# Reading a minibinder interface, mutation by mutation

The target is a uracil-DNA glycosylase-like domain-containing protein from the Bacteroidota/Chlorobiota group.

Target sequence: MDTKLRLKYGYPLDCNKCDNLNGKPKNISRIDPFHKNGTGLKLLLIGQDPTIFEEPERVNTVLMLKETKGKNGQLRKWLEKELIGTENFDKIEIYATNSVKCQFEKPPTLSNEGPLKFLKPKFEFCKFYLINEIENYKPDIVLTLGETAHKLFSKEIEVMNGKLIGEMKKDFSGNFVKAKIGNVGFYYSPCLHIKTFRVAETYGKQVFDFKKGLNEKLKKPVT

Starting minibinder: DDDDLFSQLEYLFFYFDLYDDDDDDDSYYYKYFKKEFEKAYKKIQKKGSPEFRKLADALYKEYF

In silico complex, binder last:
């Protein structure tokens, strides 16, 4: 556990707030946020939750972003080489967290009620850690990864300029909205998860427009 | 409902990548995740929007 990193950004050291909910969490203390220093803009990535189907010990860092090789390194390689490019990755500051911090016995995605209904009661407690992380990190750009993270996060932000529907299909467009939580303003867009991002036939124009919009934001300081 | 099925498909593919053995189509993980995908895919073909059905077809082609 990286205690200094967790304390710096308000990531929980321990938690029992969901112990009385159906499908209570099994393990919070194993999964650290990811942080990479940089001299440019501050990028925040928000995933759904750190639960995988089996072998929960394979996940030690949010989105497995410390892993650079093999099957465990897929998200890191995609982020660095495809999403933002190696030059931007080397230059910008990156912090990554999840909407819900805990591992569960089974992936929320495979739950009978589906990921949104499963995670929403947990997020009512866990969102306050996310708000603290944003207030401490002060991101310039925020991306959620996947539909459920988008739906949870979009309800907690105030849109200052632009429009969000709350559906990935409509909001993944390359048009970053100006949003805020408390006194922290940032540009926000949802982002497709890695495999869906690579499916060019259905999302080709949206992926192109998104990458263009993201690259524009990454090159400009936020005032 | 389309949004719930889309969320399920997104993470099913992430799990496939973590556990899929490129050399073993008979693996427990391949069979399990293929079965779960086909359940979601069938629902999408019955109830999904035209754009969501195209997405499901493209994701099926990527994996299978």
């Amino acid at each position: 556990m990286d205690t200094k990193l967790r304390l710096k950004y308000g990531y929980p050291l321990d938690c029992n707030k969901c112990d009385n909910l159906n499908g209570k969490p099994k393990n919070i203390s194993r999964i650290d946020p990811f942080h990479k220093n940089g001299t440019g803009l501050k990028l925040l990535l928000i995933g759904q939750d750190p639960t995988i189907f089996e072998e929960p010990e394979r996940v030690n860092t949010v989105l497995m972003l410390k892993e650079t090789k093999g099957k465990n390194g897929q998200l890191r390689k995609w982020l660095e080489k495809e999403l933002i490019g190696t030059e931007n990755f080397d230059k910008i500051e990156i912090y990554a967290t999840n909407s819900v911090k805990c591992q569960f016995e089974k992936p929320p995605t495979l739950s009978n009620e589906g990921p949104l209904k499963f995670l929403k009661p947990k997020f009512e407690f866990c969102k306050f850690y996310l708000i603290n992380e944003i207030e401490n990190y002060k991101p310039d750009i925020v991306l959620t990864l996947g539909e459920t993270a988008h739906k949870l996060f979009s309800k907690e932000i105030e849109v200052m300029n632009g429009k969000l529907i709350g559906e990935m299909k409509k909001d993944f467009s390359g048009n970053f909205v100006k949003a805020k939580i408390g006194n922290v303003g940032f540009y926000y867009s949802p982002c497709l998860h890695i495999k869906t991002f690579r499916v060019a036939e259905t999302y080709g124009k949206q992926v192109f427009d998104f990458k263009k919009g993201l690259n524009e934001k990454l090159k400009k300081p936020v005032t | 409902d389309d949004d719930d099925l889309f969320s399920q498909l997104e993470y099913l593919f992430f799990y496939f990548d973590l556990y899929d053995d490129d050399d073993d189509d008979d693996s427990y993980y391949y069979k399990y995740f293929k079965k779960e995908f086909e359940k979601a895919y069938k629902k999408i073909q019955k109830k999904g929007s035209p754009e969501f059905r195209k997405l499901a077809d493209a994701l099926y082609k990527e994996y299978f």

Every structure and binding effect here comes from computation rather than measurement.

## The start of helix 1 and other contacts

Is Phe6Leu/Tyr32Phe/Tyr41Leu a gain, a loss or neutral for binding? The binder's Phe6 rests against target Leu192, Thr196 and Tyr203, and its Tyr32 against target Phe53. Tyr41 makes no lasting contact.

Prediction: a loss. The binder has no reliable placement, so contacts cannot explain the result. The starting design remains the parent sequence.

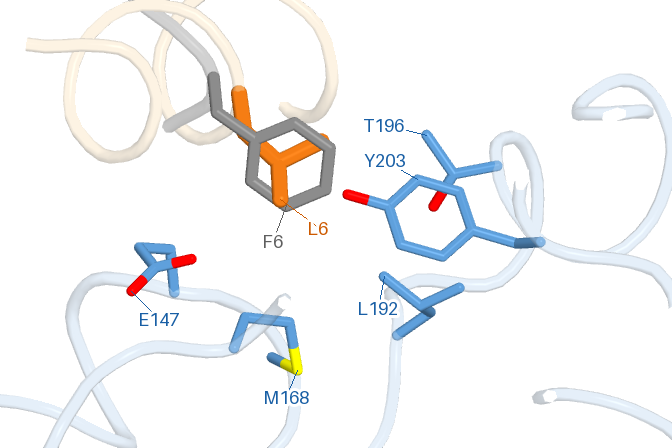
Phe6Leu near target Leu192, Thr196 and Tyr203, with the old side chain gray, the new one orange and target residues blue. These views use one predicted model apiece and draw its polar contacts as dashes; the text counts only contacts that most of the models share.

With Asp3Ser, would the binder hold on more firmly? Its Asp3 forms a salt bridge with target Lys151 but sits close to the target's acidic Glu147 and Glu167.

Prediction: yes, more firmly. Ser3 hydrogen-bonds to target Glu147 and Lys151. A neutral hydroxyl can partner either charge, and escaping the repulsion probably outweighs losing the salt bridge. This becomes the parent sequence.

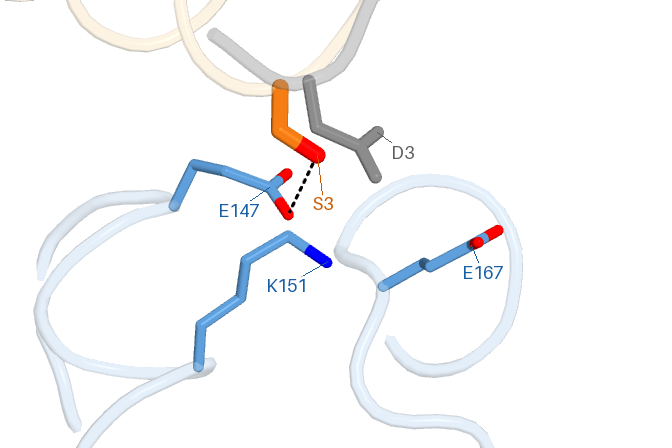
Asp3Ser beside target Glu147, Lys151 and Glu167.

Does Asp4Glu/Asp17Leu/Asp20Ala strengthen or weaken the complex? Binder Asp4 touches target Pro115, Asp17 pairs with target Lys195, and the backbone of Asp20 hydrogen-bonds to target Lys71.

Prediction: it strengthens it. Glu4 reaches the backbone of target Leu116 and Lys117, Leu17 nestles against target Gln74, Ile194 and Lys195, and Ala20 only grazes target Lys71. Nonpolar packing may repay the lost salt bridge, though no mutation can be credited alone. All three enter the parent sequence.

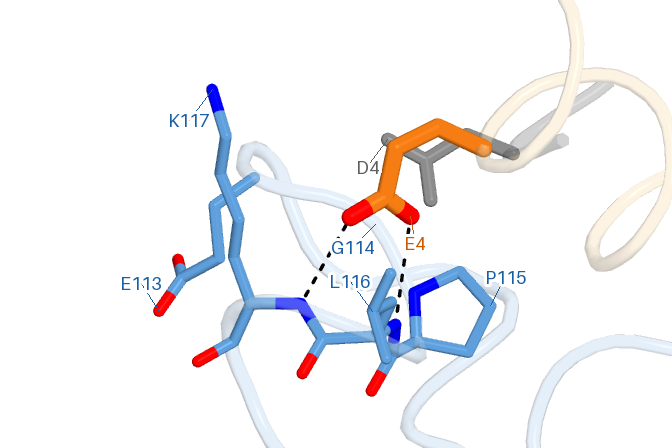
Asp4Glu beside the target stretch from Glu113 to Lys117.

Say we introduce Gln8His: gain, loss or no real change? The binder's Gln8 lies against target Thr109 and Pro115.

Prediction: no real change. His8 hydrogen-bonds to target Thr109, while binder Tyr11 loses its hydrogen bond to target His193. The changes may cancel, and the parent sequence keeps Gln8.

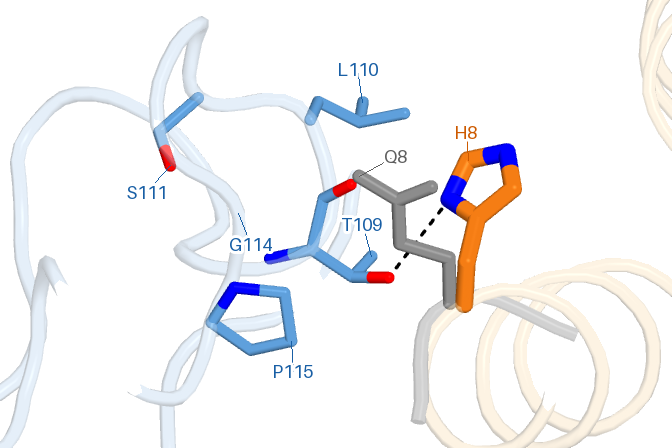
Gln8His near target Thr109 and Pro115.

## Along helix 1 and across to helix 3

In which direction, if any, does Leu18Tyr/Tyr19Asn/Asp22Glu move binding? Binder Leu18 contacts target Ile52 and Met64. Tyr19 covers target Ile52, Phe53 and Glu54, hydrogen-bonding to the backbone there, while Asp22 has no regular partner.

Prediction: sharply downward. No dependable complex emerges. Tyrosine may crowd the leucine's space, and asparagine offers little surface to replace a ring.

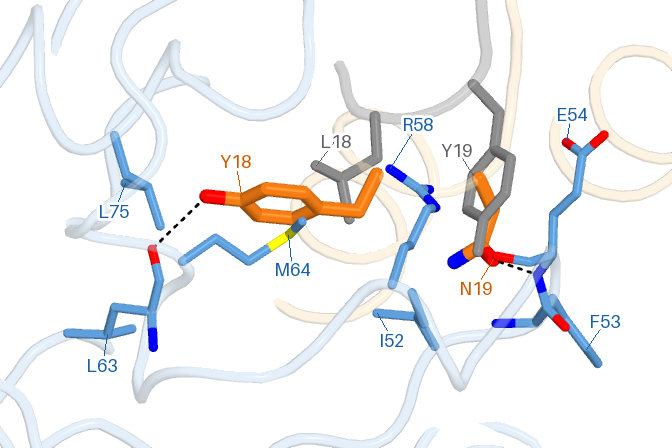
Leu18Tyr and Tyr19Asn near target Ile52, Phe53, Glu54 and Met64.

Which label fits Gln8Asn/Tyr15Thr/Glu51Asp: gain, loss or neutral? Binder Gln8 touches target Thr109 and Pro115, and Glu51 brushes target Thr202. Tyr15 lies among target Ile52, Pro107 and Thr109 and hydrogen-bonds to the target's Thr51 backbone.

Prediction: a large loss. The binder's position becomes uncertain. Tyr15Thr is the likeliest cause, since threonine is too short to span the ring's contacts.

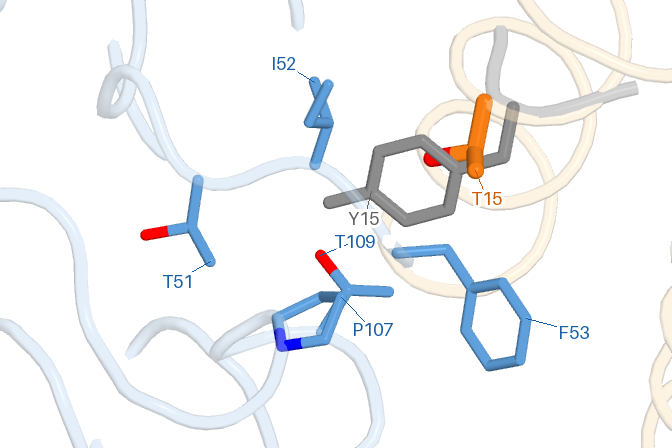
Tyr15Thr near target Thr51, Ile52, Pro107 and Thr109.

Would Phe6Tyr/Asp21Glu/Leu55Pro give a firmer hold? Binder Phe6 now sits among target Glu147, Met168, Leu192 and Tyr203. Asp21 hydrogen-bonds to target Gln74, and Leu55 meets target Thr202 and Tyr203.

Prediction: no, a far weaker one. No convincing arrangement is found. Proline probably disrupts helix 3, and the added hydroxyl at position 6 may suit its largely nonpolar surroundings poorly.

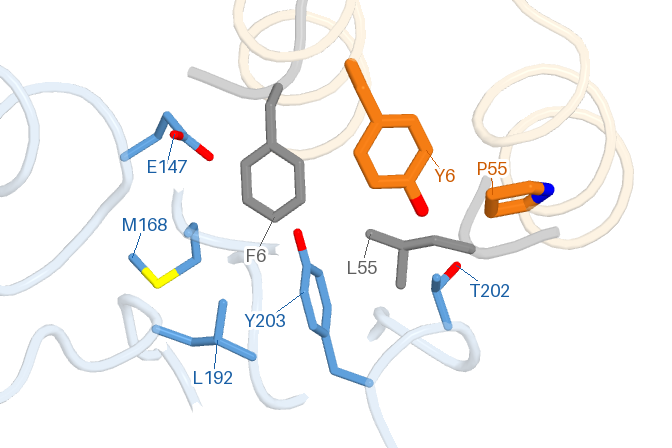
Phe6Tyr and Leu55Pro near target Met168, Leu192, Thr202 and Tyr203.

Is the complex stronger or weaker with Glu4Asp/Phe13Leu/Leu59Ala? Binder Glu4 bonds to the backbone of target Leu116 and Lys117, Phe13 leans on target Lys195, and Leu59 touches target Thr196 and Val199.

Prediction: stronger. The restored Asp4 contacts target Gly114 and Pro115, Leu13 stays against target Lys195, and Ala59 hardly reaches target Val199. Binder Ser7 gains a hydrogen bond to target Gln48, and Glu10 now touches target Thr196. Smaller side chains may let the helices settle better, though their separate effects are unknown. This is the new parent sequence.

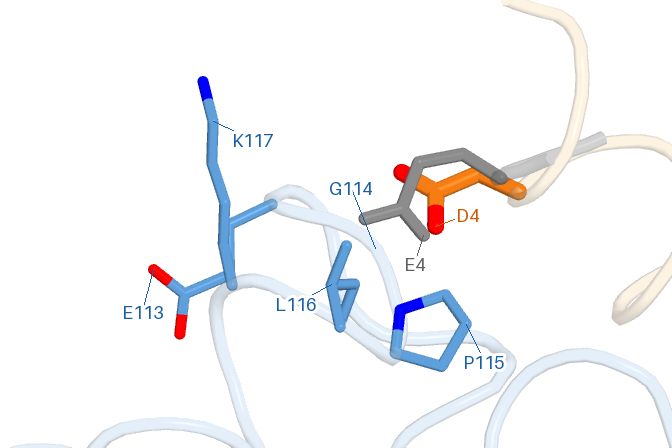
Glu4Asp near target Gly114, Pro115, Leu116 and Lys117.

Suppose we make Leu12Tyr/Leu13Asp/Ala59Trp: gain, loss or no real change? Binder Leu12 contacts target Leu110, Leu13 contacts target Lys195, and Ala59 skims target Val199.

Prediction: a large loss. The binder finds no trustworthy position. Aspartate might seem a match for lysine, but it removes nonpolar surface, and tryptophan may overfill the space at 59.

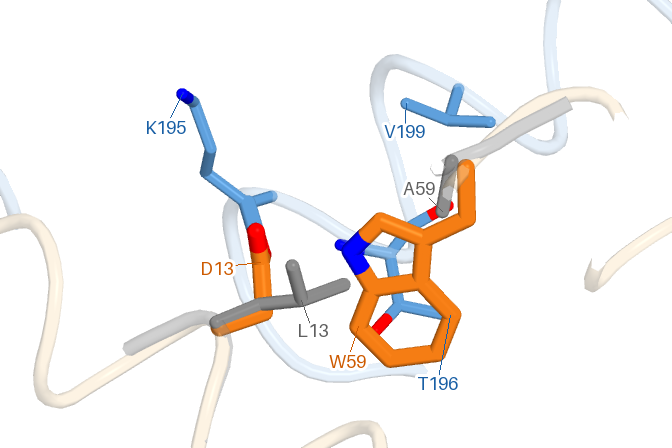
Leu13Asp and Ala59Trp beside target Lys195, Thr196 and Val199.

Which way, if any, does Asp1Glu/Phe6Trp/Tyr32Met shift binding? Binder Asp1 is near the like-charged target Glu167. Phe6 touches target Glu147, Met168 and Leu192, and Tyr32 touches target Phe53.

Prediction: steeply downward. Glu1 has no stable contact, and Met32 still meets target Phe53. Trp6 misses target Met168, and binder Ser3 loses its hydrogen bond to target Glu147. The larger ring may displace this end of the helix.

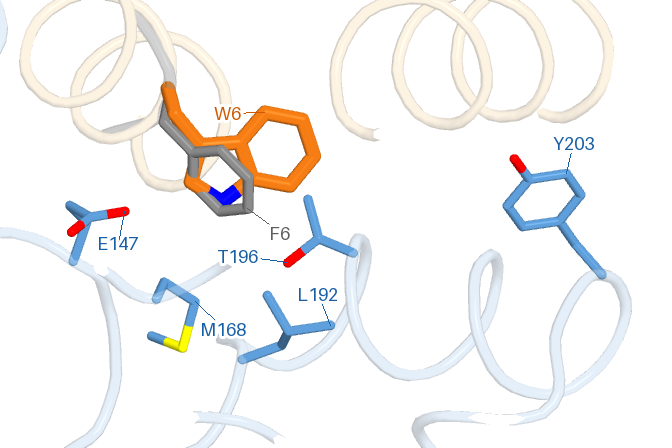
Phe6Trp near target Glu147, Met168 and Leu192.

Does Tyr29Ile/Leu55Trp/Glu62Phe count as a gain, a loss or neutral? Binder Tyr29 lies on target Phe53 and hydrogen-bonds to target Glu54. Leu55 fits against target Thr196, Val199, Ala200 and Tyr203, and Glu62 touches target Val199.

Prediction: a large loss. Phe62 retains target Val199, but Ile29 scarcely reaches either former partner, and Trp55 keeps only target Thr196 and Tyr203. Both the missing tyrosine and a poorer fit at 55 could contribute.

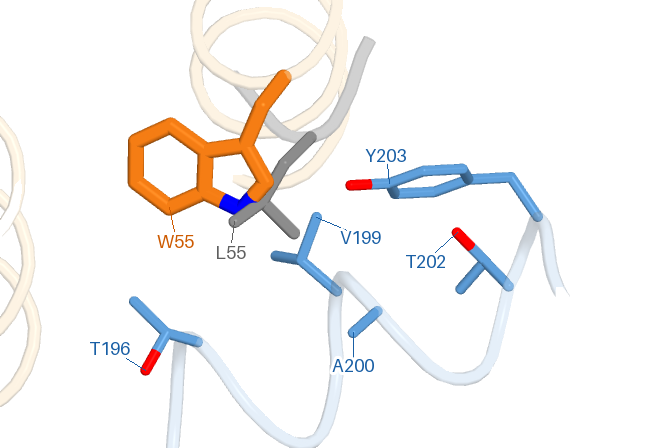
Leu55Trp near target Thr196, Val199, Ala200 and Tyr203.

## Around the target's Phe53 and Lys195

Would the binder grip more tightly with Leu17Phe/Ala20Val/Tyr32Arg? Its Leu17 contacts target Gln74, Ile194 and Lys195, the Ala20 backbone bonds to target Lys71, and Tyr32 rests on target Phe53.

Prediction: no, less tightly. Arg32 adds a salt bridge to target Glu54, but Phe17 loses target Ile194 and Val20 loses the bond to target Lys71. The new charge pair apparently cannot offset the poorer fit.

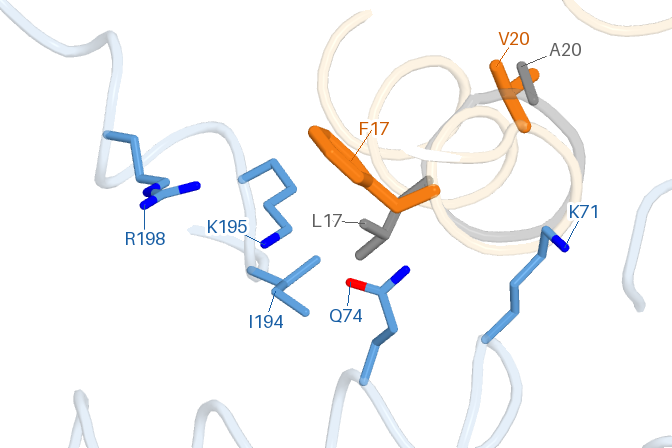
Leu17Phe and Ala20Val near target Lys71, Gln74, Ile194 and Lys195.

Does Asp4Asn/Tyr19His/Lys54Ile strengthen the complex or weaken it? Binder Asp4 touches target Gly114 and Pro115, Tyr19 covers target Ile52 through Glu54, and Lys54 just brushes target Thr202.

Prediction: it does neither. Asn4 bonds to the target's Leu116 backbone, and Ile54 meets target Tyr203. His19 lies on target Phe53, Glu54 and Glu55 and bonds to the target's Ile52 backbone, suggesting that another polar ring can do tyrosine's job. The parent sequence is unchanged.

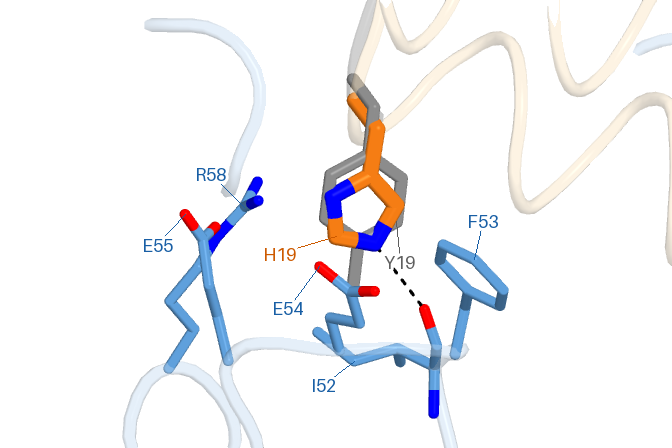
Tyr19His beside target Ile52, Phe53, Glu54 and Glu55.

Say we put in Tyr63Glu: gain, loss or no real change? Binder Tyr63 rests against target Lys195 and Val199 and hydrogen-bonds to that lysine's backbone.

Prediction: a loss. Glu63 forms a salt bridge with target Lys195 but gives up the backbone bond and target Val199. An exposed charge pair, competing with water, is probably worth less than the ring's contacts.

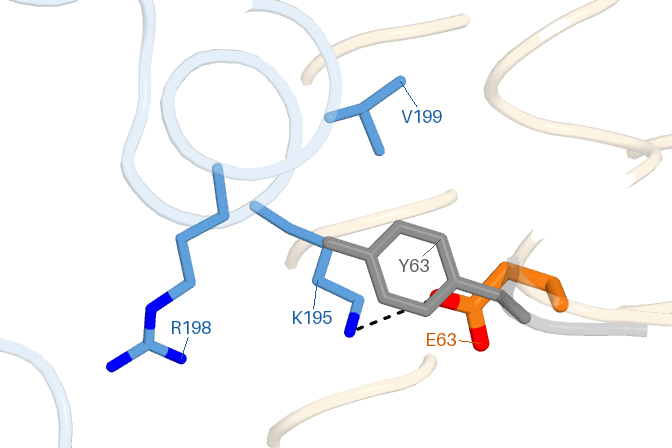
Tyr63Glu near target Lys195 and Val199.

Where, if anywhere, does Asp2Arg/Tyr19Glu/Phe33Tyr take binding? Binder Asp2 forms a salt bridge with target Lys169, Tyr19 spans target Ile52 through Glu54, and Phe33 contacts target Phe53.

Prediction: far downward. The modelled complex is too uncertain to read. Arg2 could repel target Lys169, while Glu19 removes a ring and may bring a like charge to target Glu54.

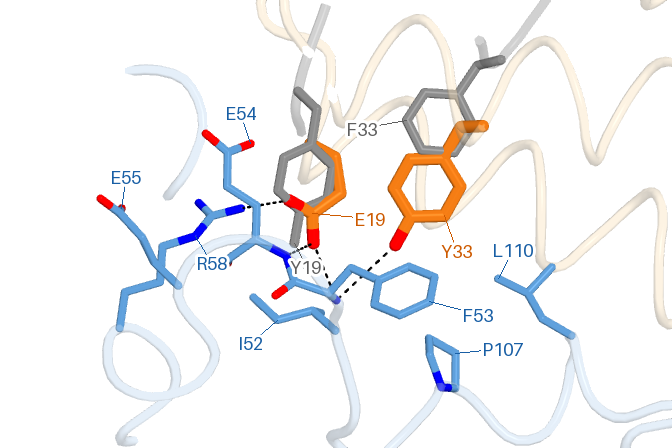
Tyr19Glu and Phe33Tyr near target Ile52, Phe53 and Glu54.

How should we label Leu13Gln/Tyr32Met/Ser49Trp: gain, loss or neutral? Binder Leu13 touches target Lys195, Tyr32 touches target Phe53, and Ser49 lies at the edge of target Lys169.

Prediction: a large loss. Each new side chain reaches the same partner, and Gln13 adds a hydrogen bond to target Thr196. Although binder Leu17 loses target Gln74, the contacts do not explain so big a drop.

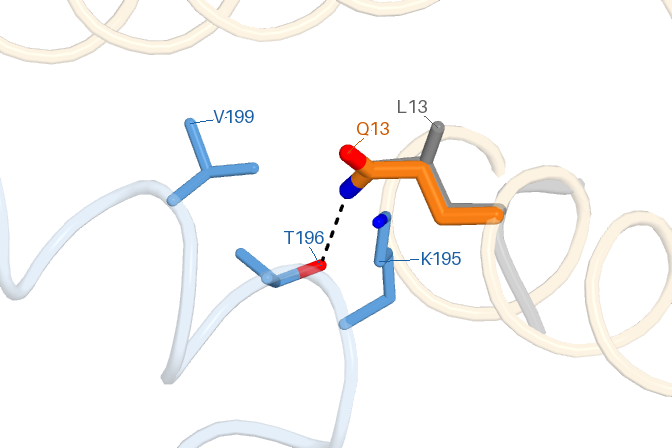
Leu13Gln near target Lys195 and Thr196.

## The middle of helix 1

Would Tyr11Asp make the binder hold more firmly? Its Tyr11 sits among target Gln48, Thr109 and His193.

Prediction: no, less firmly. Asp11 hydrogen-bonds to target Gln48 and Thr109 but loses target His193, and binder Leu12 and Tyr15 slip off target Leu110. The ring probably fills space that a small, charged group cannot. The parent sequence keeps Tyr11.

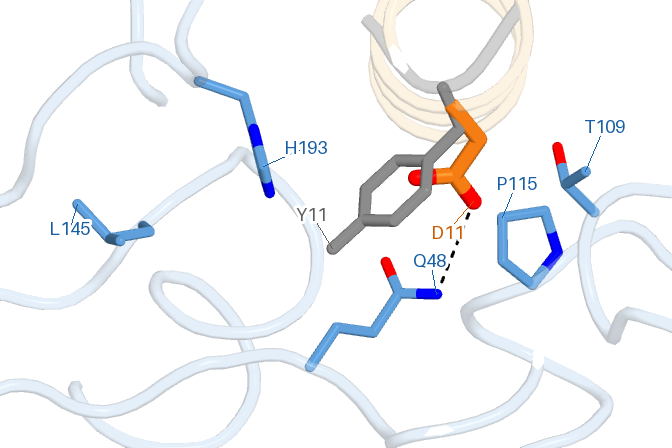
Tyr11Asp among target Gln48, Thr109 and His193.

## What this target wants

The best design carries Asp3Ser/Phe13Leu/Asp17Leu/Asp20Ala/Leu59Ala. It is predicted to bind far better than the start, with a confidently modelled interface.

Final sequence: DDSDLFSQLEYLLFYFLLYADDDDDDSYYYKYFKKEFEKAYKKIQKKGSPEFRKLADAAYKEYF

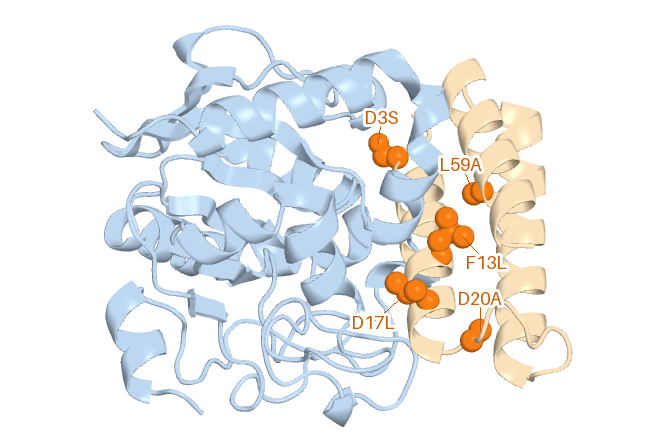
The final complex, with the target pale blue, the binder pale orange and side chains that differ from the start as orange spheres.

The predictions favor an interface carried by rings and leucines on the binder's helix 1: Phe6 against target Met168 and Leu192, Tyr11 against target His193, and Tyr15, Leu18 and a polar ring at 19 around target Ile52 and Phe53. On helix 2, Tyr29, Tyr32 and Phe33 also gather around target Phe53. Every candidate replacing Phe6 or Tyr32 fares worse, although always with other mutations present.

Along the target's stretch from Ile194 to Tyr203, the predictions favor binder leucines at 13, 17 and 55, a small residue at 59 and tyrosine at 63. Near target Glu147 and Lys151, they favor a neutral serine at binder position 3. Binder position 4 appears more tolerant, and histidine can stand in at 8.

The clearest things to avoid are a negative charge at binder position 3 and trading Tyr11 or Tyr63 for an acid, even one that makes new polar contacts. With less certainty, the predictions also disfavor proline in helix 3 and bulkier side chains at binder positions 6, 17, 18, 55 and 59.